The target is a DUF2750 domain-containing protein: MSELTEKQIAAIDSMSDQVRFDHLLKNIKQQQSVWTLANDSGCLLIDTGEEQCLLLFSHEQLAAYWGAQEHQEFQPLEIQLSVFTEKWLPGMANDGFYLACQPNLQGEAFVESPTEFAASFI

The starting nanobody, numbered sequentially rather than by an antibody scheme: EVQLVESGGGLVQPGGSLTLSCAASGFTFDSYVMAWYRQAPGKKRELVAGVDGDGSTDYMDSVKGRFTISRDNAKNSVYLQMNSLRAEDTAVYYCAASFEVGKAYFYWGQGTLVTVSS

All structures and binding effects here come from computation, not from measurement.

Describe the binding consequence of changing the binder's phenylalanine 27 to valine. This CDR1 residue only grazes the target's Asp95.

Prediction: A large decline. The mutant cannot be placed reliably on the target, and the starting design remains the parent. So light a contact does not explain the loss; the ring may instead support the shape of CDR1.

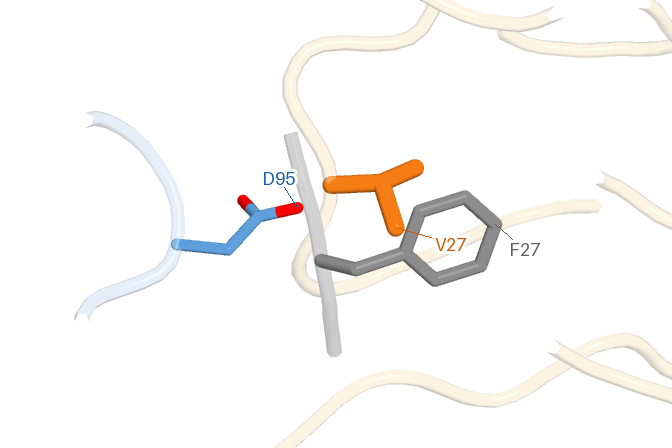
Phenylalanine 27 to valine near the target's Asp95, with the old side chain in gray, the new one in orange and target residues in blue. Only one of the repeated predictions is pictured each time, with dashes for its possible hydrogen bonds; a bond that most other predictions lack is treated as absent in the text.

Does the binder gain or lose affinity on changing tyrosine 32 to asparagine? In CDR1, Tyr32 lies against the target's Asp95 and hydrogen-bonds to it.

Prediction: It is expected to lose much of its affinity. No dependable binding mode emerges. Asparagine can form hydrogen bonds, but is probably too short to reach the aspartate as tyrosine does.

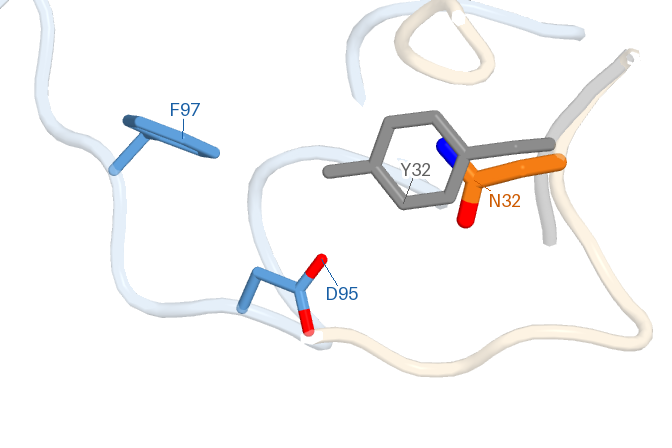
Tyrosine 32 to asparagine, laid onto the parent's pose beside the target's Asp95 and Phe97.

Is binding preserved, improved or reduced when phenylalanine 27 to asparagine joins tyrosine 32 to asparagine? Both original rings meet the target's Asp95, Phe27 only faintly.

Prediction: Greatly reduced. The modelled complex is uncertain. The substitution at 32 is damaging by itself, so the share of Asn27 cannot be judged.

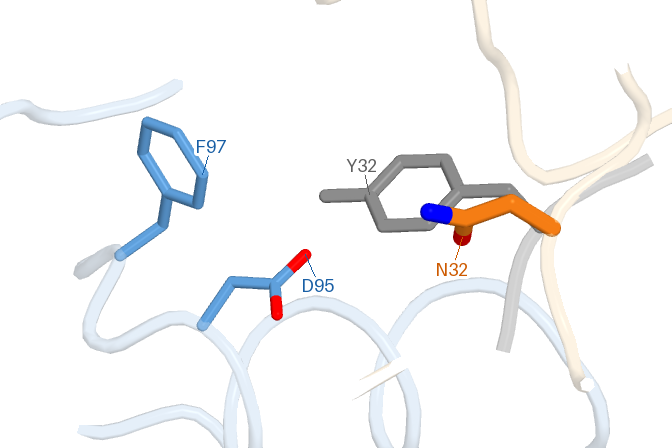
Tyrosine 32 to asparagine, with the target's Asp95 and Phe97.

How does tyrosine 32 to histidine affect recognition of the target? It replaces the phenol that hydrogen-bonds to the target's Asp95 with another polar ring.

Prediction: Recognition suffers badly. The mutant finds no convincing position on the target. A polar ring is apparently not enough, which suggests that tyrosine's length and hydroxyl placement matter.

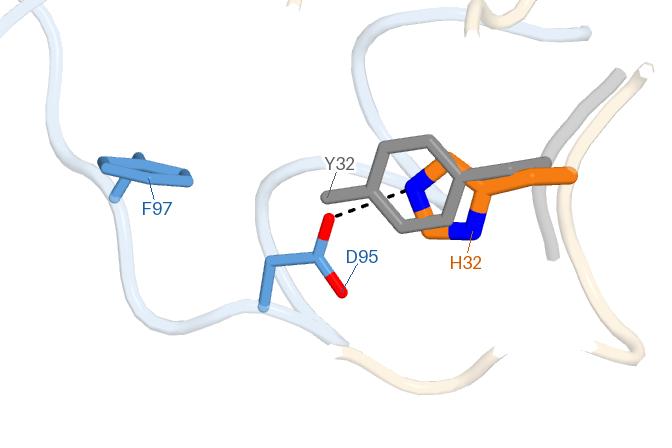
Tyrosine 32 to histidine, with the target's Asp95 and Phe97.

Rate tyrosine 105 to proline: does it help, hurt or make no difference? The backbone of this CDR3 residue hydrogen-bonds to that of Cys43, in a target loop.

Prediction: It helps greatly, and this mutant becomes the parent. Pro105 merely brushes the target's Ser41, Gly42 and Cys43, so new contacts do not explain the gain. Proline restricts the backbone and may hold CDR3 in a shape that suits this loop.

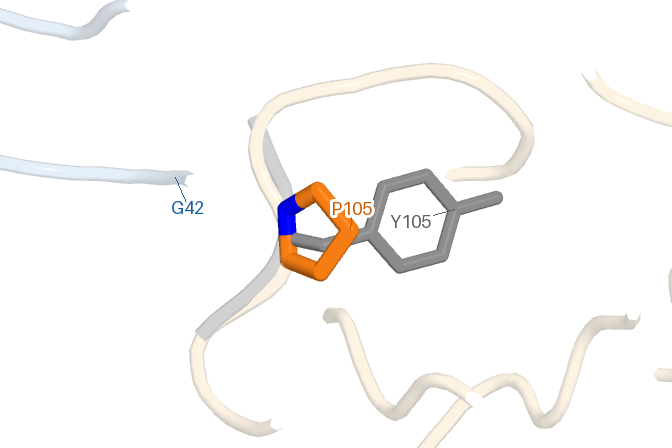
Tyrosine 105 to proline beside the target's Gly42.

What would you anticipate from threonine 28 to asparagine together with tyrosine 107 to phenylalanine? Thr28 in CDR1 touches the target's Asn94 and hydrogen-bonds to Asp95 through both backbone and side chain. Tyr107 in CDR3 rests on the target's Phe97.

Prediction: Essentially no change, and the parent is kept. Asn28 retains the bonds to Asp95 and adds one to the backbone of Asn94, Phe107 still rests on Phe97, and the binder's Lys103 gains contact with the target's Leu77. Each replacement seems to preserve the chemistry that counts, although opposing effects could cancel.

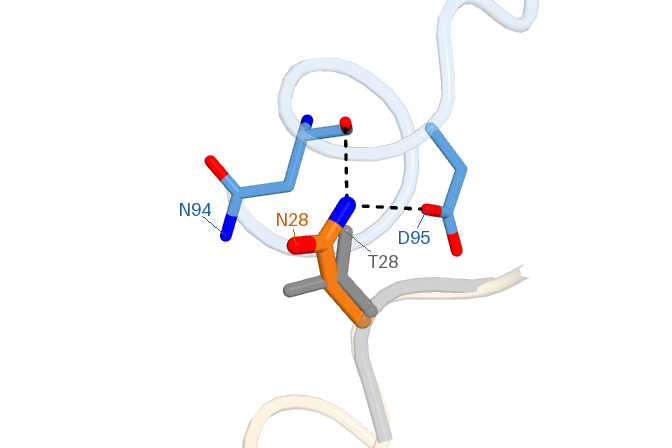
Threonine 28 to asparagine, with the target's Asn94 and Asp95.

Sum up the binding consequence of glycine 53 to serine plus alanine 104 to glycine. Gly53 in CDR2 has no lasting contact with the target, while Ala104 in CDR3 sits against its Gly42 and Cys43.

Prediction: Improvement, and both substitutions pass into the parent. Ser53 makes no stable contact, and Gly104 lightly touches the target's Gly42, Cys43 and Leu77. Elsewhere, the binder's Asp52 gains a salt bridge to the target's Lys87, and its Lys103 settles against Leu77. Losing the methyl may let CDR3 seat better, or serine may steady the neighbouring Asp52; neither substitution can be credited alone.

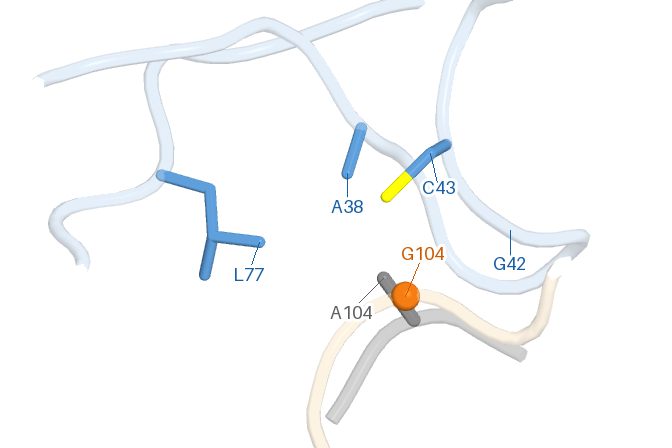
Alanine 104 to glycine among the target's Ala38, Gly42, Cys43 and Leu77.

Explain whether affinity rises or falls with phenylalanine 27 to methionine and valine 101 to leucine. Phe27 skims the target's Asp95, and Val101 in CDR3 makes no consistent contact.

Prediction: The computed affinity rises, and this mutant is the new parent. Met27 still skims Asp95 and Leu101 has no regular partner, so the contacts leave the gain unexplained. Either hydrophobic side chain might improve packing within the binder's own loops.

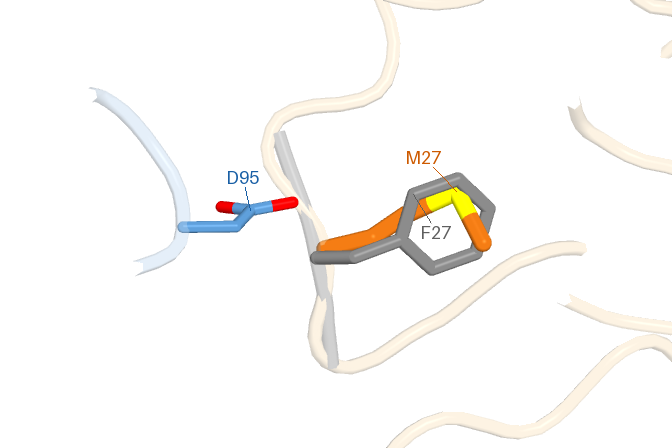
Phenylalanine 27 to methionine near the target's Asp95.

Is binding preserved, improved or reduced following glycine 104 to isoleucine and proline 105 to serine? Gly104 brushes the target's Gly42, Cys43 and Leu77, and in this parent Pro105 shares a backbone hydrogen bond with Cys43.

Prediction: Sharply reduced. Ile104 presses on the target's Ala38, Asn39, Gly42 and Leu77, while Ser105 lacks the backbone bond. The binder's Glu100 loses its hold on the target's Trp88, and its Lys103 leaves Leu77. Added bulk, a looser backbone or both may shift CDR3.

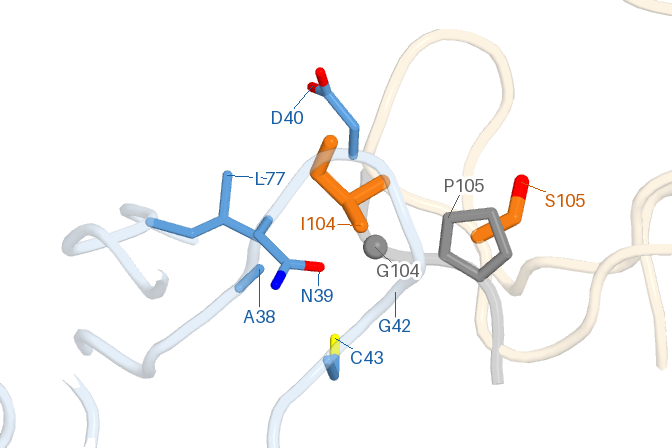
Glycine 104 to isoleucine and proline 105 to serine, with the target's Ala38, Asn39, Gly42, Cys43 and Leu77.

What happens to recognition with methionine 27 to arginine and glycine 104 to methionine? Both original residues make only glancing contacts, Met27 with the target's Asp95 and Gly104 with its Gly42, Cys43 and Leu77.

Prediction: Recognition suffers severely. There is no trustworthy complex from which to read contacts. A charge at 27 could disturb CDR1 and a long side chain at 104 could crowd the target, but the two effects cannot be separated.

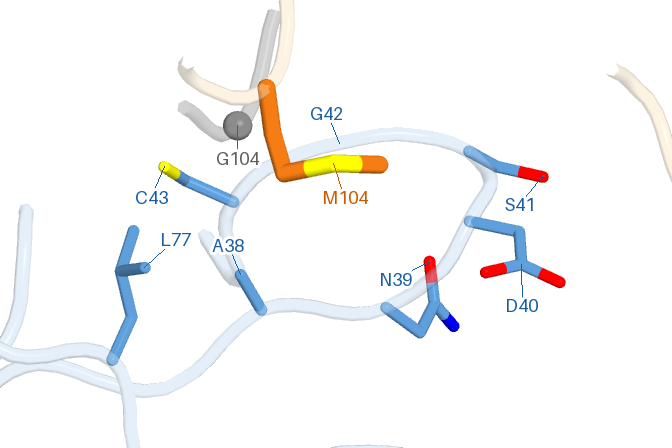
Glycine 104 to methionine beside the target's Ala38 through Cys43 and Leu77.

Rate phenylalanine 99 to leucine with lysine 103 to arginine: helpful, harmful or neutral? In CDR3, Phe99 lies on the target's helical Trp88, Gly91 and Met92. Lys103 lies along the target's Leu77 and hydrogen-bonds to the backbone of Glu78, in a strand.

Prediction: Harmful. Arg103 keeps the lysine's contacts, and the binder's Thr28 gains a hydrogen bond to the target's backbone at Asn94, but Leu99 no longer reaches Met92. Poorer coverage of the helix is a plausible cause, though arginine may contribute.

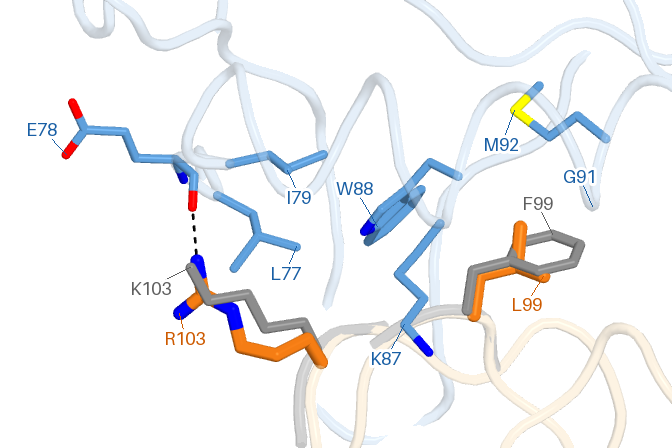
Phenylalanine 99 to leucine and lysine 103 to arginine, with the target's Leu77, Glu78, Trp88, Gly91 and Met92.

If you tried phenylalanine 99 to tyrosine and phenylalanine 106 to isoleucine, what would you expect? Phe99 covers the target's Trp88, Gly91 and Met92, while Phe106, also in CDR3, nestles among its Cys43, Leu45, Trp88, Met92 and Phe97.

Prediction: A steep decline. Tyr99 keeps its packing and adds a hydrogen bond to the target's Asp95, but Ile106 reaches only Phe97. The binder's Thr28 loses its bonds to Asp95, and Tyr32 stops packing there. Isoleucine probably underfills the hydrophobic patch, and the new hydroxyl may compete with CDR1 for the aspartate.

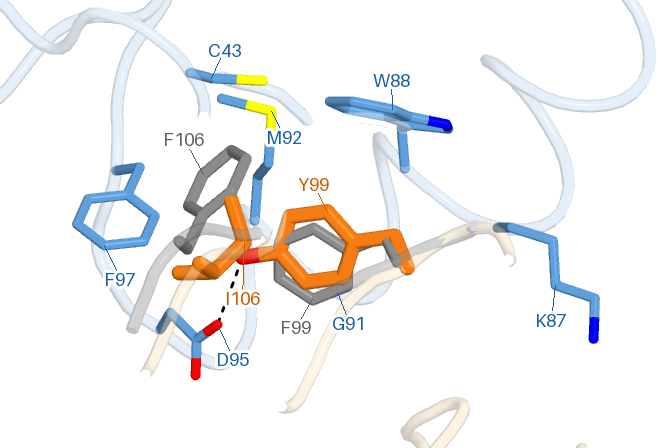
Phenylalanine 99 to tyrosine and phenylalanine 106 to isoleucine, with the target's Cys43, Trp88, Met92, Asp95 and Phe97.

Briefly describe the binding consequence of tyrosine 32 to serine with phenylalanine 106 to arginine. Tyr32 hydrogen-bonds to the target's Asp95, and Phe106 occupies the patch around its Leu45, Trp88 and Phe97.

Prediction: A large decline. The mutant has no well-defined place on the target. Serine is probably too short for Asp95, and arginine would bring a charge into nonpolar surroundings; either could be responsible.

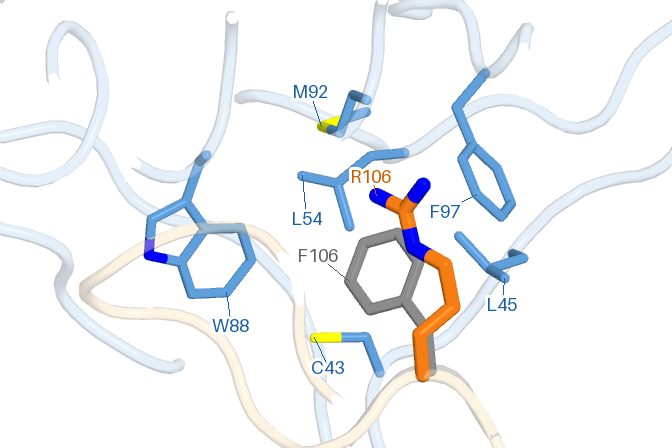
Phenylalanine 106 to arginine, laid onto the parent's pose among the target's Cys43, Leu45, Leu54, Trp88, Met92 and Phe97.

Is affinity gained or lost with glutamate 100 to histidine and phenylalanine 106 to serine? Glu100 in CDR3 contacts the target's Val83 and Trp88, hydrogen-bonding to the latter. Phe106 meets the same tryptophan and its hydrophobic neighbours.

Prediction: The modelled affinity falls a long way, and the binder's placement is unclear. Histidine may not reproduce the glutamate's hydrogen bond, and serine would leave much of the patch uncovered. Their separate costs are unknown.

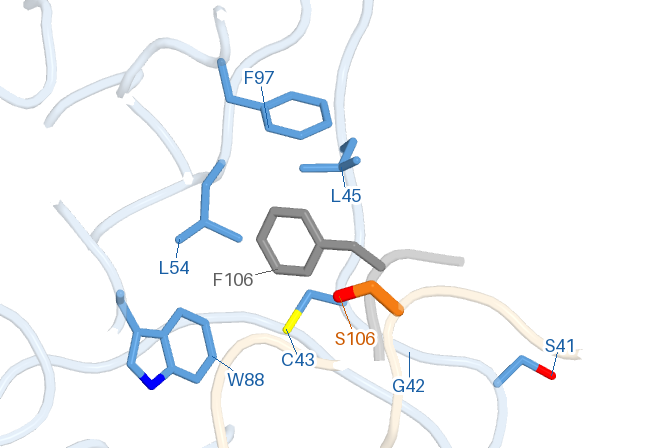
Phenylalanine 106 to serine, with the target's Cys43, Leu45, Leu54, Trp88 and Phe97.

Does glycine 104 to glutamate preserve, improve or reduce binding? The glycine just touches the target's Gly42, Cys43 and Leu77.

Prediction: It greatly reduces computed binding. Glu104 lies against the target's Ala38, Gly42 and Leu77. Next door, Lys103 loses its bond to the target's backbone at Glu78 and gains contact with Trp88. This single substitution suggests that a large or charged side chain fits here only by displacing its neighbours.

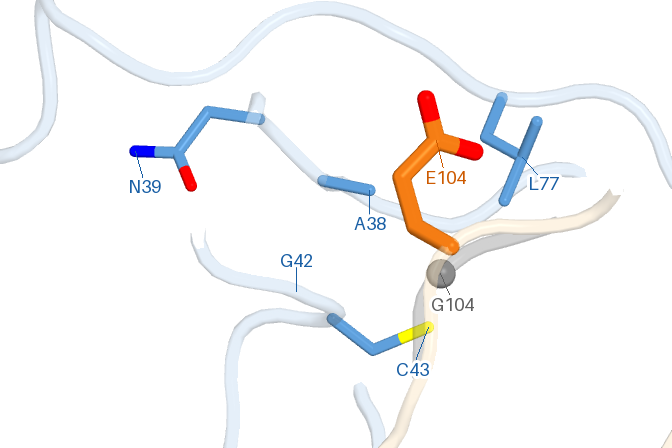
Glycine 104 to glutamate among the target's Ala38, Asn39, Gly42, Cys43 and Leu77.

How well does the binder recognise the target after glycine 104 to lysine and phenylalanine 106 to leucine? Gly104 skirts the target's Gly42, Cys43 and Leu77, and Phe106 sits in the adjoining hydrophobic patch.

Prediction: Far less well than the parent. No reliable arrangement of the two proteins emerges. Lysine fits the pattern of large residues faring poorly at 104, so this mutant cannot show whether leucine alone is tolerated at 106.

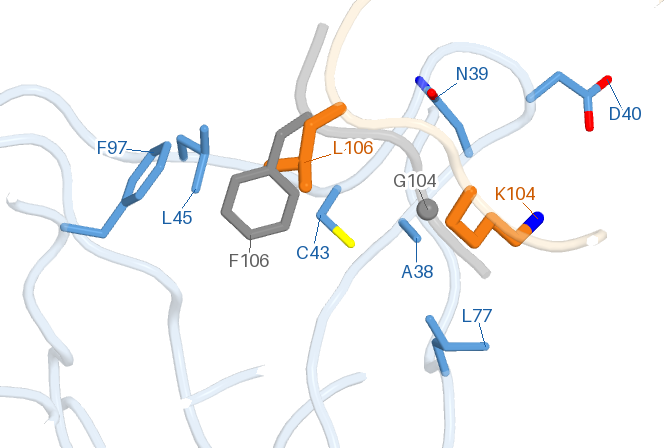
Glycine 104 to lysine and phenylalanine 106 to leucine, with the target's Ala38, Cys43, Leu45, Leu77 and Phe97.

Rate tyrosine 32 to asparagine in the present parent: does it help, hurt or make no difference? Tyr32 still rests against the target's Asp95 and hydrogen-bonds to it.

Prediction: It hurts greatly. Asn32 makes no lasting contact, and the binder's Thr28 loses its grip on the target's Asn94 and Asp95. In CDR3, Phe99, Lys103 and Pro105 gain contacts with the target's Phe97, Trp88 and Cys43 respectively, without making up the loss. Tyr32 appears to help hold CDR1 against the helix.

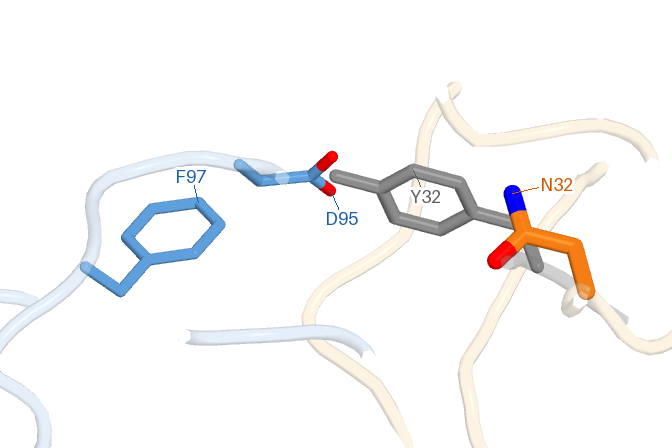
Tyrosine 32 to asparagine near the target's Asp95 and Phe97.

What outcome would you anticipate from tyrosine 107 to arginine? This CDR3 ring leans on the target's Phe97.

Prediction: A decline. Arg107 leaves Phe97 and only grazes the target's Ser41, Gly42 and Leu45. The binder gains contacts with the target's Asp40, Cys43 and Lys87, but loses its Asp52 salt bridge, its Glu100 hydrogen bond and the packing of Tyr32. An aromatic ring on Phe97 probably helps keep the wider interface aligned.

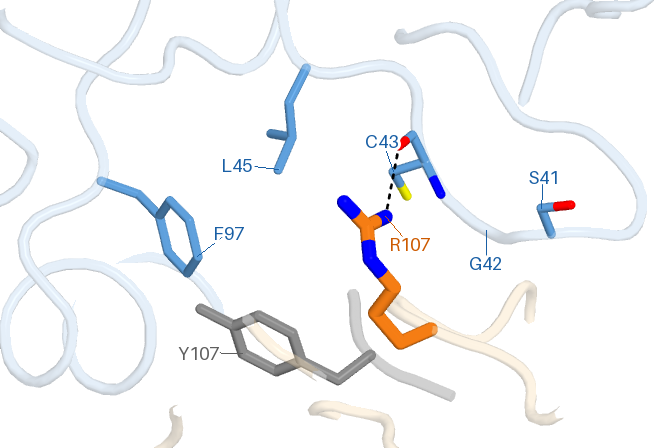
Tyrosine 107 to arginine, with the target's Ser41, Gly42, Cys43, Leu45 and Phe97.

The best design overall carries phenylalanine 27 to methionine, glycine 53 to serine, valine 101 to leucine, alanine 104 to glycine and tyrosine 105 to proline. It is predicted to bind far better than the start, with a confidently modelled interface.

Its sequence is: EVQLVESGGGLVQPGGSLTLSCAASGMTFDSYVMAWYRQAPGKKRELVAGVDSDGSTDYMDSVKGRFTISRDNAKNSVYLQMNSLRAEDTAVYYCAASFELGKGPFYWGQGTLVTVSS

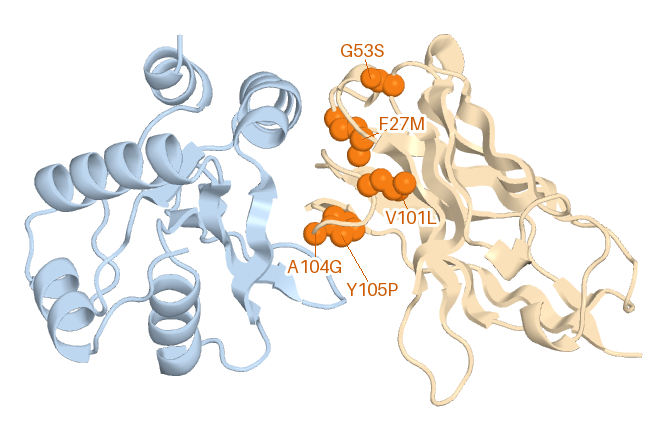
The whole final complex, with the target in pale blue, the binder in pale orange and the side chains that differ from the start as orange spheres.

The predictions favour a binder that covers this target's hydrophobic surface with aromatic CDR3 residues: Phe99 on the helix at Trp88, Gly91 and Met92, Phe106 among Cys43, Leu45, Trp88, Met92 and Phe97, and tyrosine or probably phenylalanine at 107 on Phe97. The evidence for 99 and 106 comes from contacts and paired substitutions only.

Around that core they favour polar anchors, most clearly the binder's Tyr32 on the target's Asp95, supported by Thr28 and Ser31 at the target's Asn94 and Asp95. The binder's Asp52, Glu100, Lys103 and framework Trp108 add polar links to the target's Lys87, Trp88, Glu78 backbone and Ser41 backbone respectively. Beside the target's Gly42 and Cys43, the preferred binder residues are proline at 105 and a very small residue at 104, while position 27 suits a sizeable hydrophobic side chain such as methionine or phenylalanine.

The predictions argue against replacing Tyr32, putting valine at 27, adding bulk at 104, or trading the CDR3 rings at 99, 106 and 107 for smaller or charged side chains. In these models, an added contact is of little use when it comes at the cost of an existing anchor.